User: Which surface of the target, a bacterial response regulator transcription factor, does this minibinder cover?

Target: MTCLICVVDDDASFRSAITSLLHSIGYTVAAFGSAEEFLDSGRVADTACLISDVQMSGMNGFELQTRLRENGQQLPIIFVAASPGEKAREQAVRSGALAFLGKPFSEDKLMSLLDQVDRDLRSG

Starting binder: SDAEDLAAVEEVEAEIERGEDYTKVLKAAYKLLDKLRRKAKAGSPVADRLYIRLNAEVATLKSAVRAKLANGEVEDDGDLVYLLNQ

A model of the two together, with the target as the first chain:
Amino acid sequence: MTCLICVVDDDASFRSAITSLLHSIGYTVAAFGSAEEFLDSGRVADTACLISDVQMSGMNGFELQTRLRENGQQLPIIFVAASPGEKAREQAVRSGALAFLGKPFSEDKLMSLLDQVDRDLRSG
Amino acid sequence: SDAEDLAAVEEVEAEIERGEDYTKVLKAAYKLLDKLRRKAKAGSPVADRLYIRLNAEVATLKSAVRAKLANGEVEDDGDLVYLLNQ
């Protein structure tokens, strides 16, 4: 089993398309419709990188990151946002997220980030 | 040819990035996705990979456009909501 990438986004078609993409290049993927589902999944400790929407009902992506930190989980997070603003981007930078991607984003940008995560795991 | 298909995908990707006319981009994207899907079913591994790539990027676009419609940043032109549901 290779790197597990977890996807948290309340858009079912986004989850399906991103899962298909990541599978096609060799990642293991688990996708969740909410932050709460991810936290309750039993997959947090196995997650090599989290791709999380920022703007979700219930627990949003930044709150999810805070909850993970409070539980001692420091995993790389790529935030995605459909209507990115300067404040959300600044918050992602301050939070230490791996990246902040505005939707729509290119496959190339996502692949570059995940390649770096994968290389870091293999070297370390 | 595979090169023509790659160039077509890159052209749609550039239109997605420009973000100027979502209805036009979605129509072009769906036409190209349909072509790529048929070639993939016929056994083209290049078309299959291009389909997966473009489909993922279109899903990110549709998510963004849905958010913009909900926020009032974009208005339905009579076609846009229909295209988002494809």

Advisor: It covers a helix bearing the target's Phe14, Ala17 and Leu21, and the neighbouring stretch from Lys103 to Glu107, mainly using its own third helix. All structures and effects here come from computational comparisons of modelled interfaces, not from measurements. Each candidate is judged against the parent, the best design so far.

User: What does Ile16Leu + Arg66Ala + Ala67Pro do, in binder helices 1 and 3?

Advisor: It is predicted to be severely damaging, leaving no reliable binding pose. In the parent, Ile16 rests on the target's Pro104, and Arg66 forms a salt bridge with its Asp11. Alanine cannot keep that bridge and proline may strain the helix, but their shares are unknown.

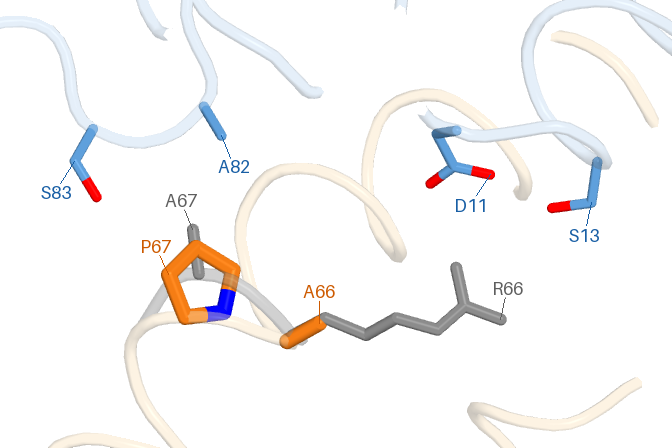
Arg66Ala + Ala67Pro overlaid on the parent's pose near target Asp11 and Ala82, with old side chains gray, new ones orange and target residues blue. In every panel, a dashed line is a polar contact in that particular model; the text goes by what most predictions agree on, which may be fewer bonds.

User: And Arg49Leu + Ile52Met, early in helix 3?

Advisor: This pair is predicted to be very damaging, with no dependable placement. Leucine lacks the charge that pairs Arg49 with target Glu107, while flexible methionine replaces a branched side chain lying against target Leu21 and Ser24.

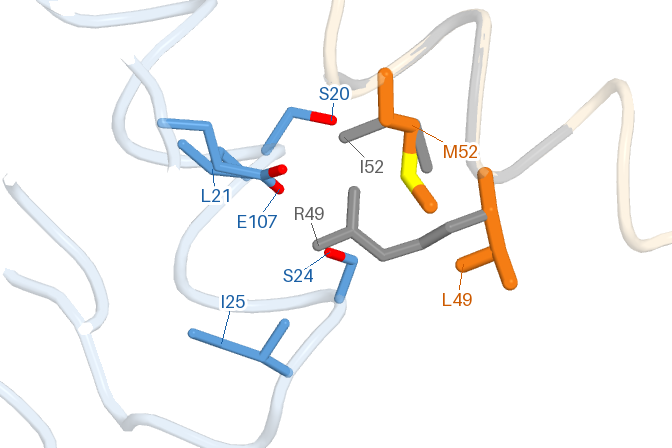
Arg49Leu + Ile52Met overlaid on the parent's pose beside target Leu21, Ser24 and Glu107.

User: What about Ala67Pro alone?

Advisor: It is predicted to be plainly damaging. Alanine grazes target Ala82 and Ser83, proline only Ala82, and the binder's Thr60 loses contact with target Lys103. Proline lacks a backbone NH, so it may distort the helix.

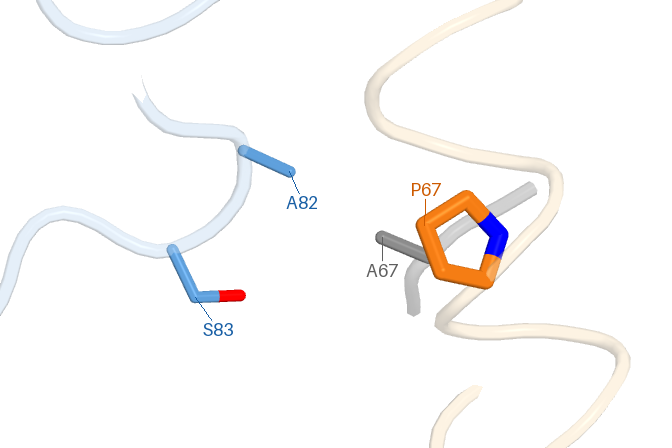
Ala67Pro beside target Ala82 and Ser83.

User: How does Arg53Lys + Ser63Met + Ala67Glu fare, along the same helix?

Advisor: The set is predicted to be highly damaging, and the docking becomes uncertain. The parent's Arg53 makes a salt bridge with target Glu107, and Ser63 hydrogen-bonds to target Lys103. Methionine lacks that hydroxyl, though the other mutations could matter as much.

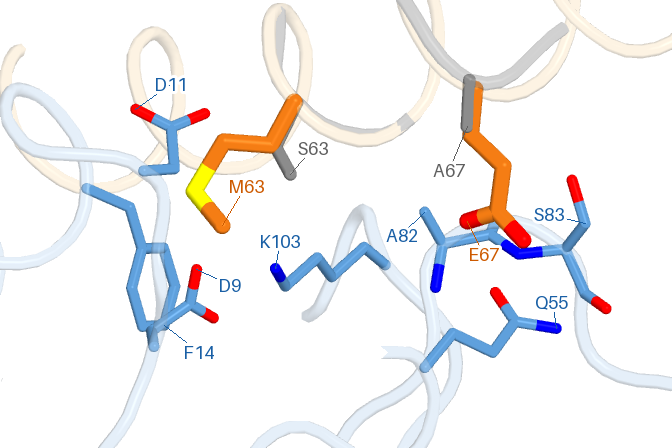
Ser63Met + Ala67Glu overlaid on the parent's pose near target Lys103 and Ser83.

User: And Asn55Asp + Leu61Ile, mid-helix?

Advisor: These are predicted to be severely damaging, with no credible pose. Asn55 only brushes target Ala17, whereas Leu61 sits against target Pro104. Either the added charge or the altered branching could be responsible.

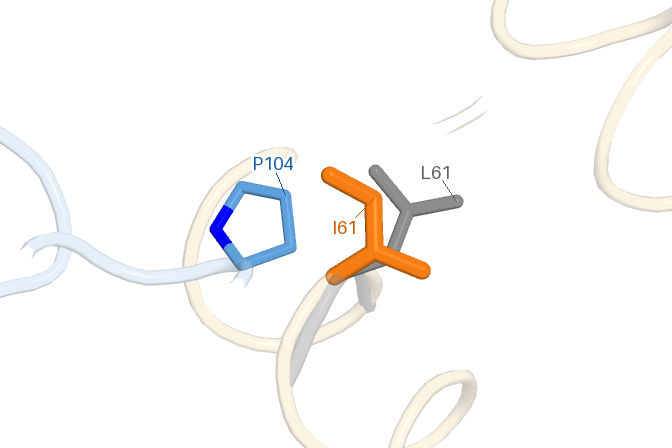
Leu61Ile overlaid on the parent's pose at target Pro104.

User: What of Arg49Leu + Glu57Arg + Glu73Asp, the third in a loop?

Advisor: The combination is predicted to be very damaging, and the binder finds no clear placement. It removes Arg49's bridge to target Glu107 and reverses the charge of Glu57, which hydrogen-bonds to that residue's backbone. Glu73 merely skims target Ser83.

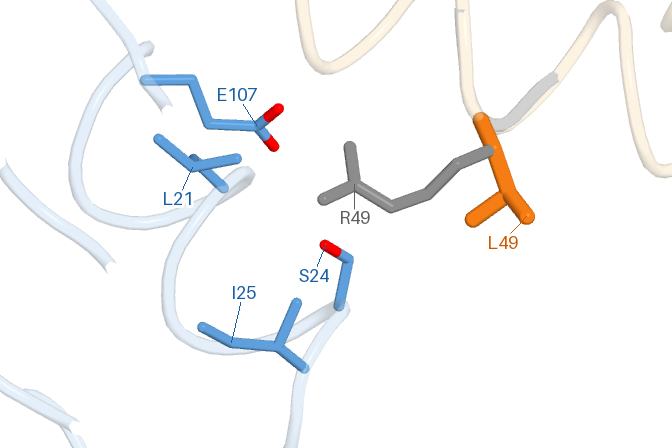
Arg49Leu overlaid on the parent's pose near target Leu21 and Glu107.

User: How about Val25Thr + Glu57Gln, in helices 2 and 3?

Advisor: This candidate is predicted to be strongly advantageous and becomes the parent. Position 25 makes no lasting target contact. Gln57 lies against target Phe105 and Ser106, although the backbone hydrogen bond and Arg53's salt bridge disappear. Removing a negative charge near target Glu107 may help, but that mutation is not isolated.

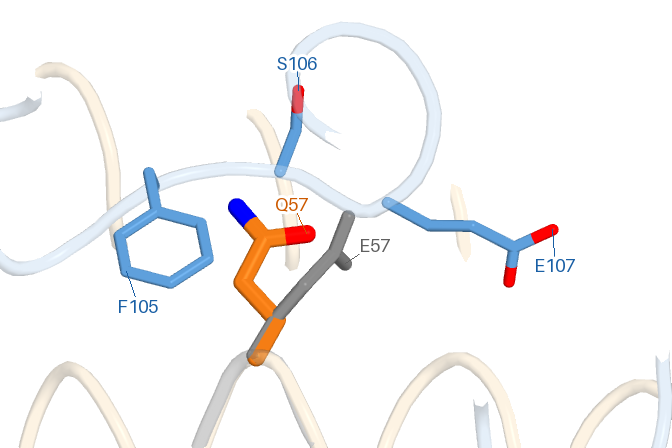
Glu57Gln beside target Phe105, Ser106 and Glu107.

User: And Asp21Gly + Thr23Ser + Arg66Lys, in a binder loop and helices 2 and 3?

Advisor: The trio is predicted to be clearly advantageous and is carried forward. The first two positions stay off the interface, Lys66 preserves the bridge to target Asp11, and the binder's Glu73 gains a hydrogen bond to target Ser83. No single mutation can be credited.

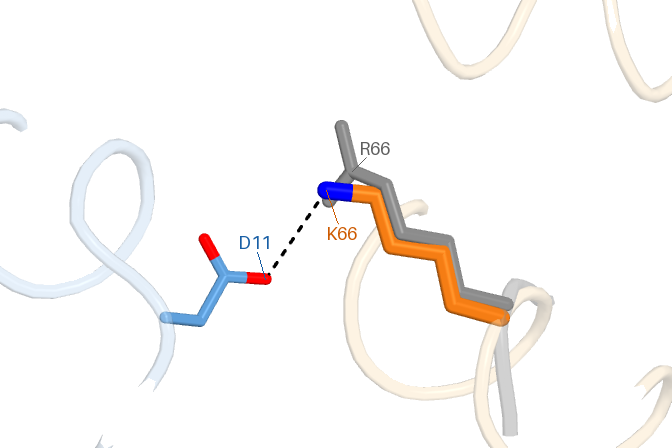
Arg66Lys beside target Asp11.

User: What does Ile52Leu do?

Advisor: It is predicted to be plainly damaging. The side chain leaves target Leu21 and Ser24 for Ser20. The two residues are equal in size, so shape seems to matter for reaching that hydrophobic partner.

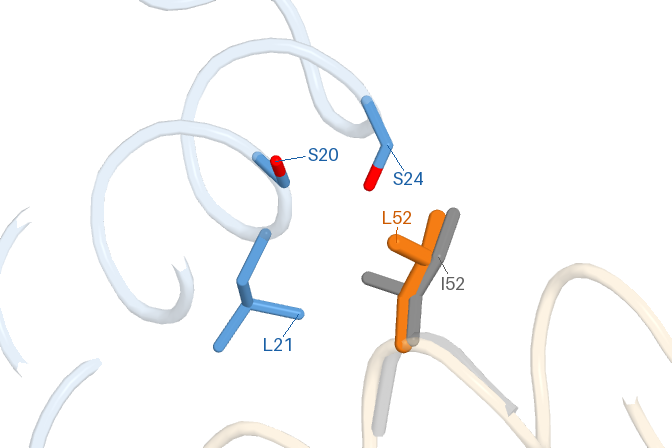
Ile52Leu near target Ser20, Leu21 and Ser24.

User: And Leu61Ile + Ser63Thr + Lys66Phe, all in helix 3?

Advisor: Together they are predicted to be highly damaging, yielding no trustworthy complex. Phenylalanine cannot form a salt bridge with target Asp11, and the side chains facing target Pro104 and Lys103 both become beta-branched, which helices tend to disfavor.

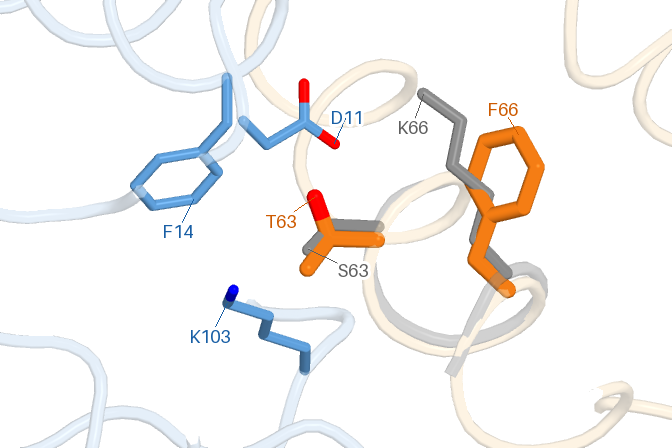
Ser63Thr + Lys66Phe overlaid on the parent's pose near target Asp11 and Lys103.

User: What happens with Ile16Val + Ile52Asn + Ala64Thr?

Advisor: That is predicted to be severely damaging, with the pose unresolved. It shortens the side chain on target Pro104, puts a polar one by target Leu21, and adds bulk where Ala64 meets target Ala82 and Lys103. Any could contribute.

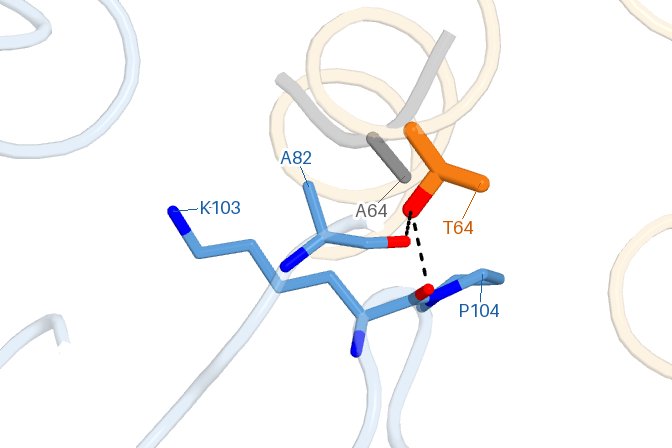
Ala64Thr near target Ala82, Lys103 and Pro104.

User: How does Ala56Trp fare, midway along helix 3?

Advisor: It is predicted to be very damaging. Alanine touches target Leu21, while tryptophan also reaches Phe14, Ala17, Ile18, Phe105, Glu107 and Leu110. However, the binder's Thr60 loses its hydrogen bond to the target's Phe105 backbone, and Arg53 and Gln57 lose packing. The large ring probably displaces its neighbours.

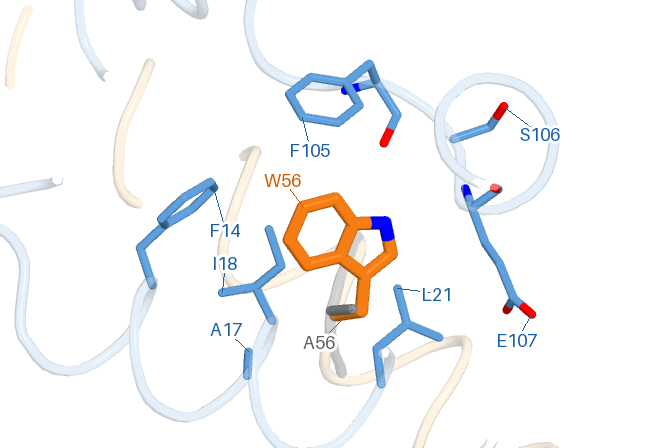
Ala56Trp among target Phe14, Ile18, Leu21 and Phe105.

User: And Gln57Ser?

Advisor: This mutation is predicted to be clearly damaging. Glutamine rests on target Phe105 and Ser106, whereas serine makes no persistent contact, presumably because it is too short.

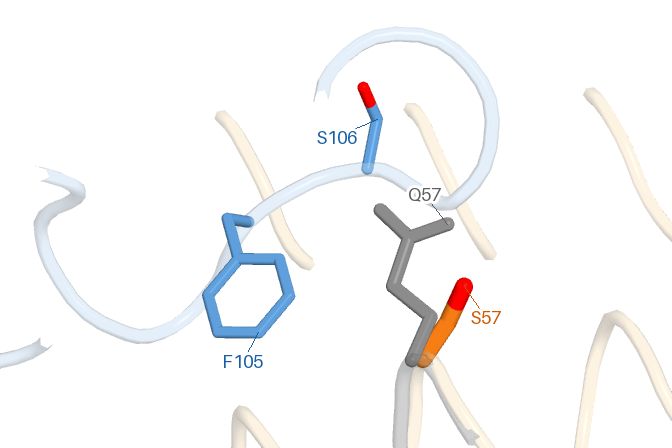
Gln57Ser beside target Phe105 and Ser106.

User: What about Leu61Thr + Ala64Val, one turn apart?

Advisor: The pair is predicted to be highly damaging, and no convincing pose emerges. Threonine offers target Pro104 less hydrophobic surface than leucine does, and valine may crowd target Ala82 and Lys103.

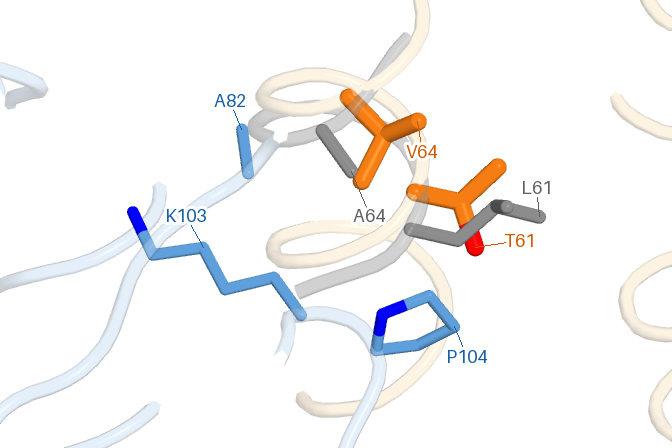
Leu61Thr + Ala64Val near target Ala82, Lys103 and Pro104.

User: And Thr60Tyr, in the middle of helix 3?

Advisor: It is predicted to be plainly damaging. Tyrosine keeps contact with target Phe14, Pro104 and Phe105 and adds Ile18, but loses threonine's hydrogen bond to the Phe105 backbone. The binder's Gln57 takes up such a bond yet leaves target Ser106, and Ser63 shifts its packing from target Lys103 to Phe14. That rearrangement apparently costs more than the ring adds.

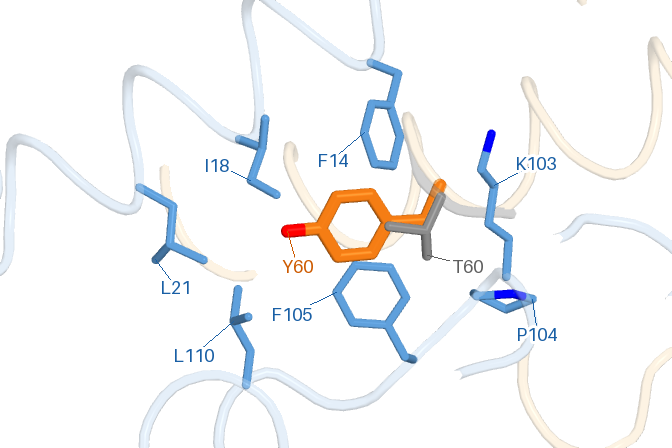
Thr60Tyr among target Phe14, Ile18, Pro104 and Phe105.

User: What does Ala56Leu do?

Advisor: It is predicted to be clearly advantageous, giving a new parent. Leucine trades target Leu21 for Phe14, Ala17, Ile18 and Glu107, probably filling this largely hydrophobic hollow without tryptophan's crowding. Elsewhere, the binder's Ala67 replaces Ala64 against target Ala82, Ile52 leaves target Ser24, and Lys66 loses its salt bridge.

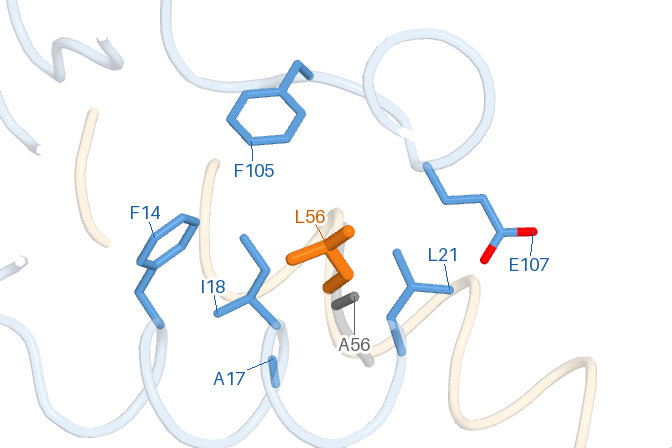
Ala56Leu among target Phe14, Ala17, Ile18 and Glu107.

User: And Ile16Thr + Leu56Asn + Lys66Phe?

Advisor: This set is predicted to be severely damaging, without a reliable docked structure. Polar side chains replace hydrophobic ones at target Pro104 and in the hollow by Phe14, a plausible cause. Lys66 hardly reaches target Asp11 in this parent, but phenylalanine's effect cannot be separated.

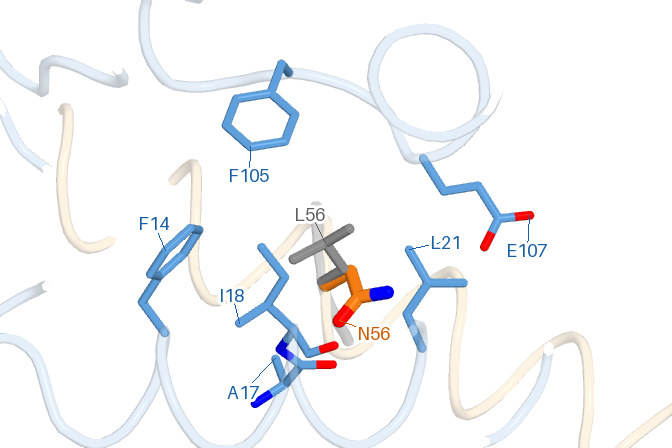
Leu56Asn overlaid on the parent's pose near target Phe14, Ala17 and Ile18.

User: How about Ile52Val + Leu61Met?

Advisor: They are predicted to be plainly damaging. Valine still meets target Leu21, but methionine only grazes target Pro104. Looser packing there may explain the result, though the smaller valine could contribute.

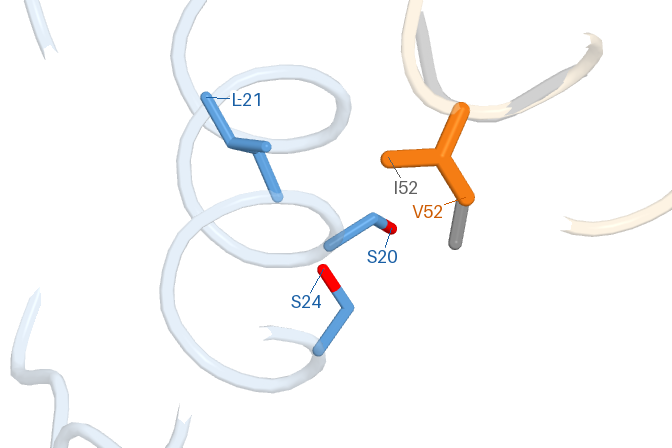
Ile52Val near target Ser20, Leu21 and Ser24.

User: Which design comes out best, and what does this target want?

Advisor: The best carries Asp21Gly + Thr23Ser + Val25Thr + Ala56Leu + Glu57Gln + Arg66Lys. It is predicted to be strongly advantageous over the start, with a confidently modelled interface.

Final binder: SDAEDLAAVEEVEAEIERGEGYSKTLKAAYKLLDKLRRKAKAGSPVADRLYIRLNLQVATLKSAVKAKLANGEVEDDGDLVYLLNQ

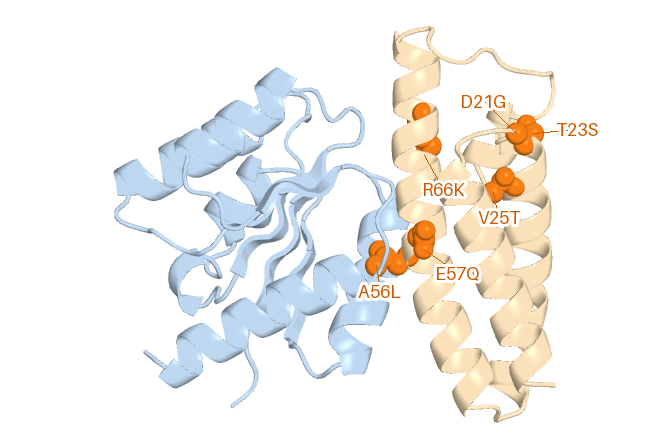
The final complex, with the target pale blue, the binder pale orange and side chains differing from the start as orange spheres.

The predictions favor a medium-sized hydrophobic residue at binder position 56, against target Phe14, Ala17 and Ile18, with Ile52 on target Leu21. Along the target's loop, they favor small, hydroxyl-bearing Thr60 for the Phe105 backbone and long, neutral Gln57 beside Ser106.

Other preferences are less certain because those positions change only in combinations: hydrophobic Ile16 and Leu61 on target Pro104, Ser63 and small Ala64 at target Lys103, and positive Arg49 by target Glu107. The predictions argue against tryptophan at 56, tyrosine at 60, serine at 57, leucine at 52 and proline at 67. Extra contacts appear to help only when they leave the central packing and backbone hydrogen bond in place.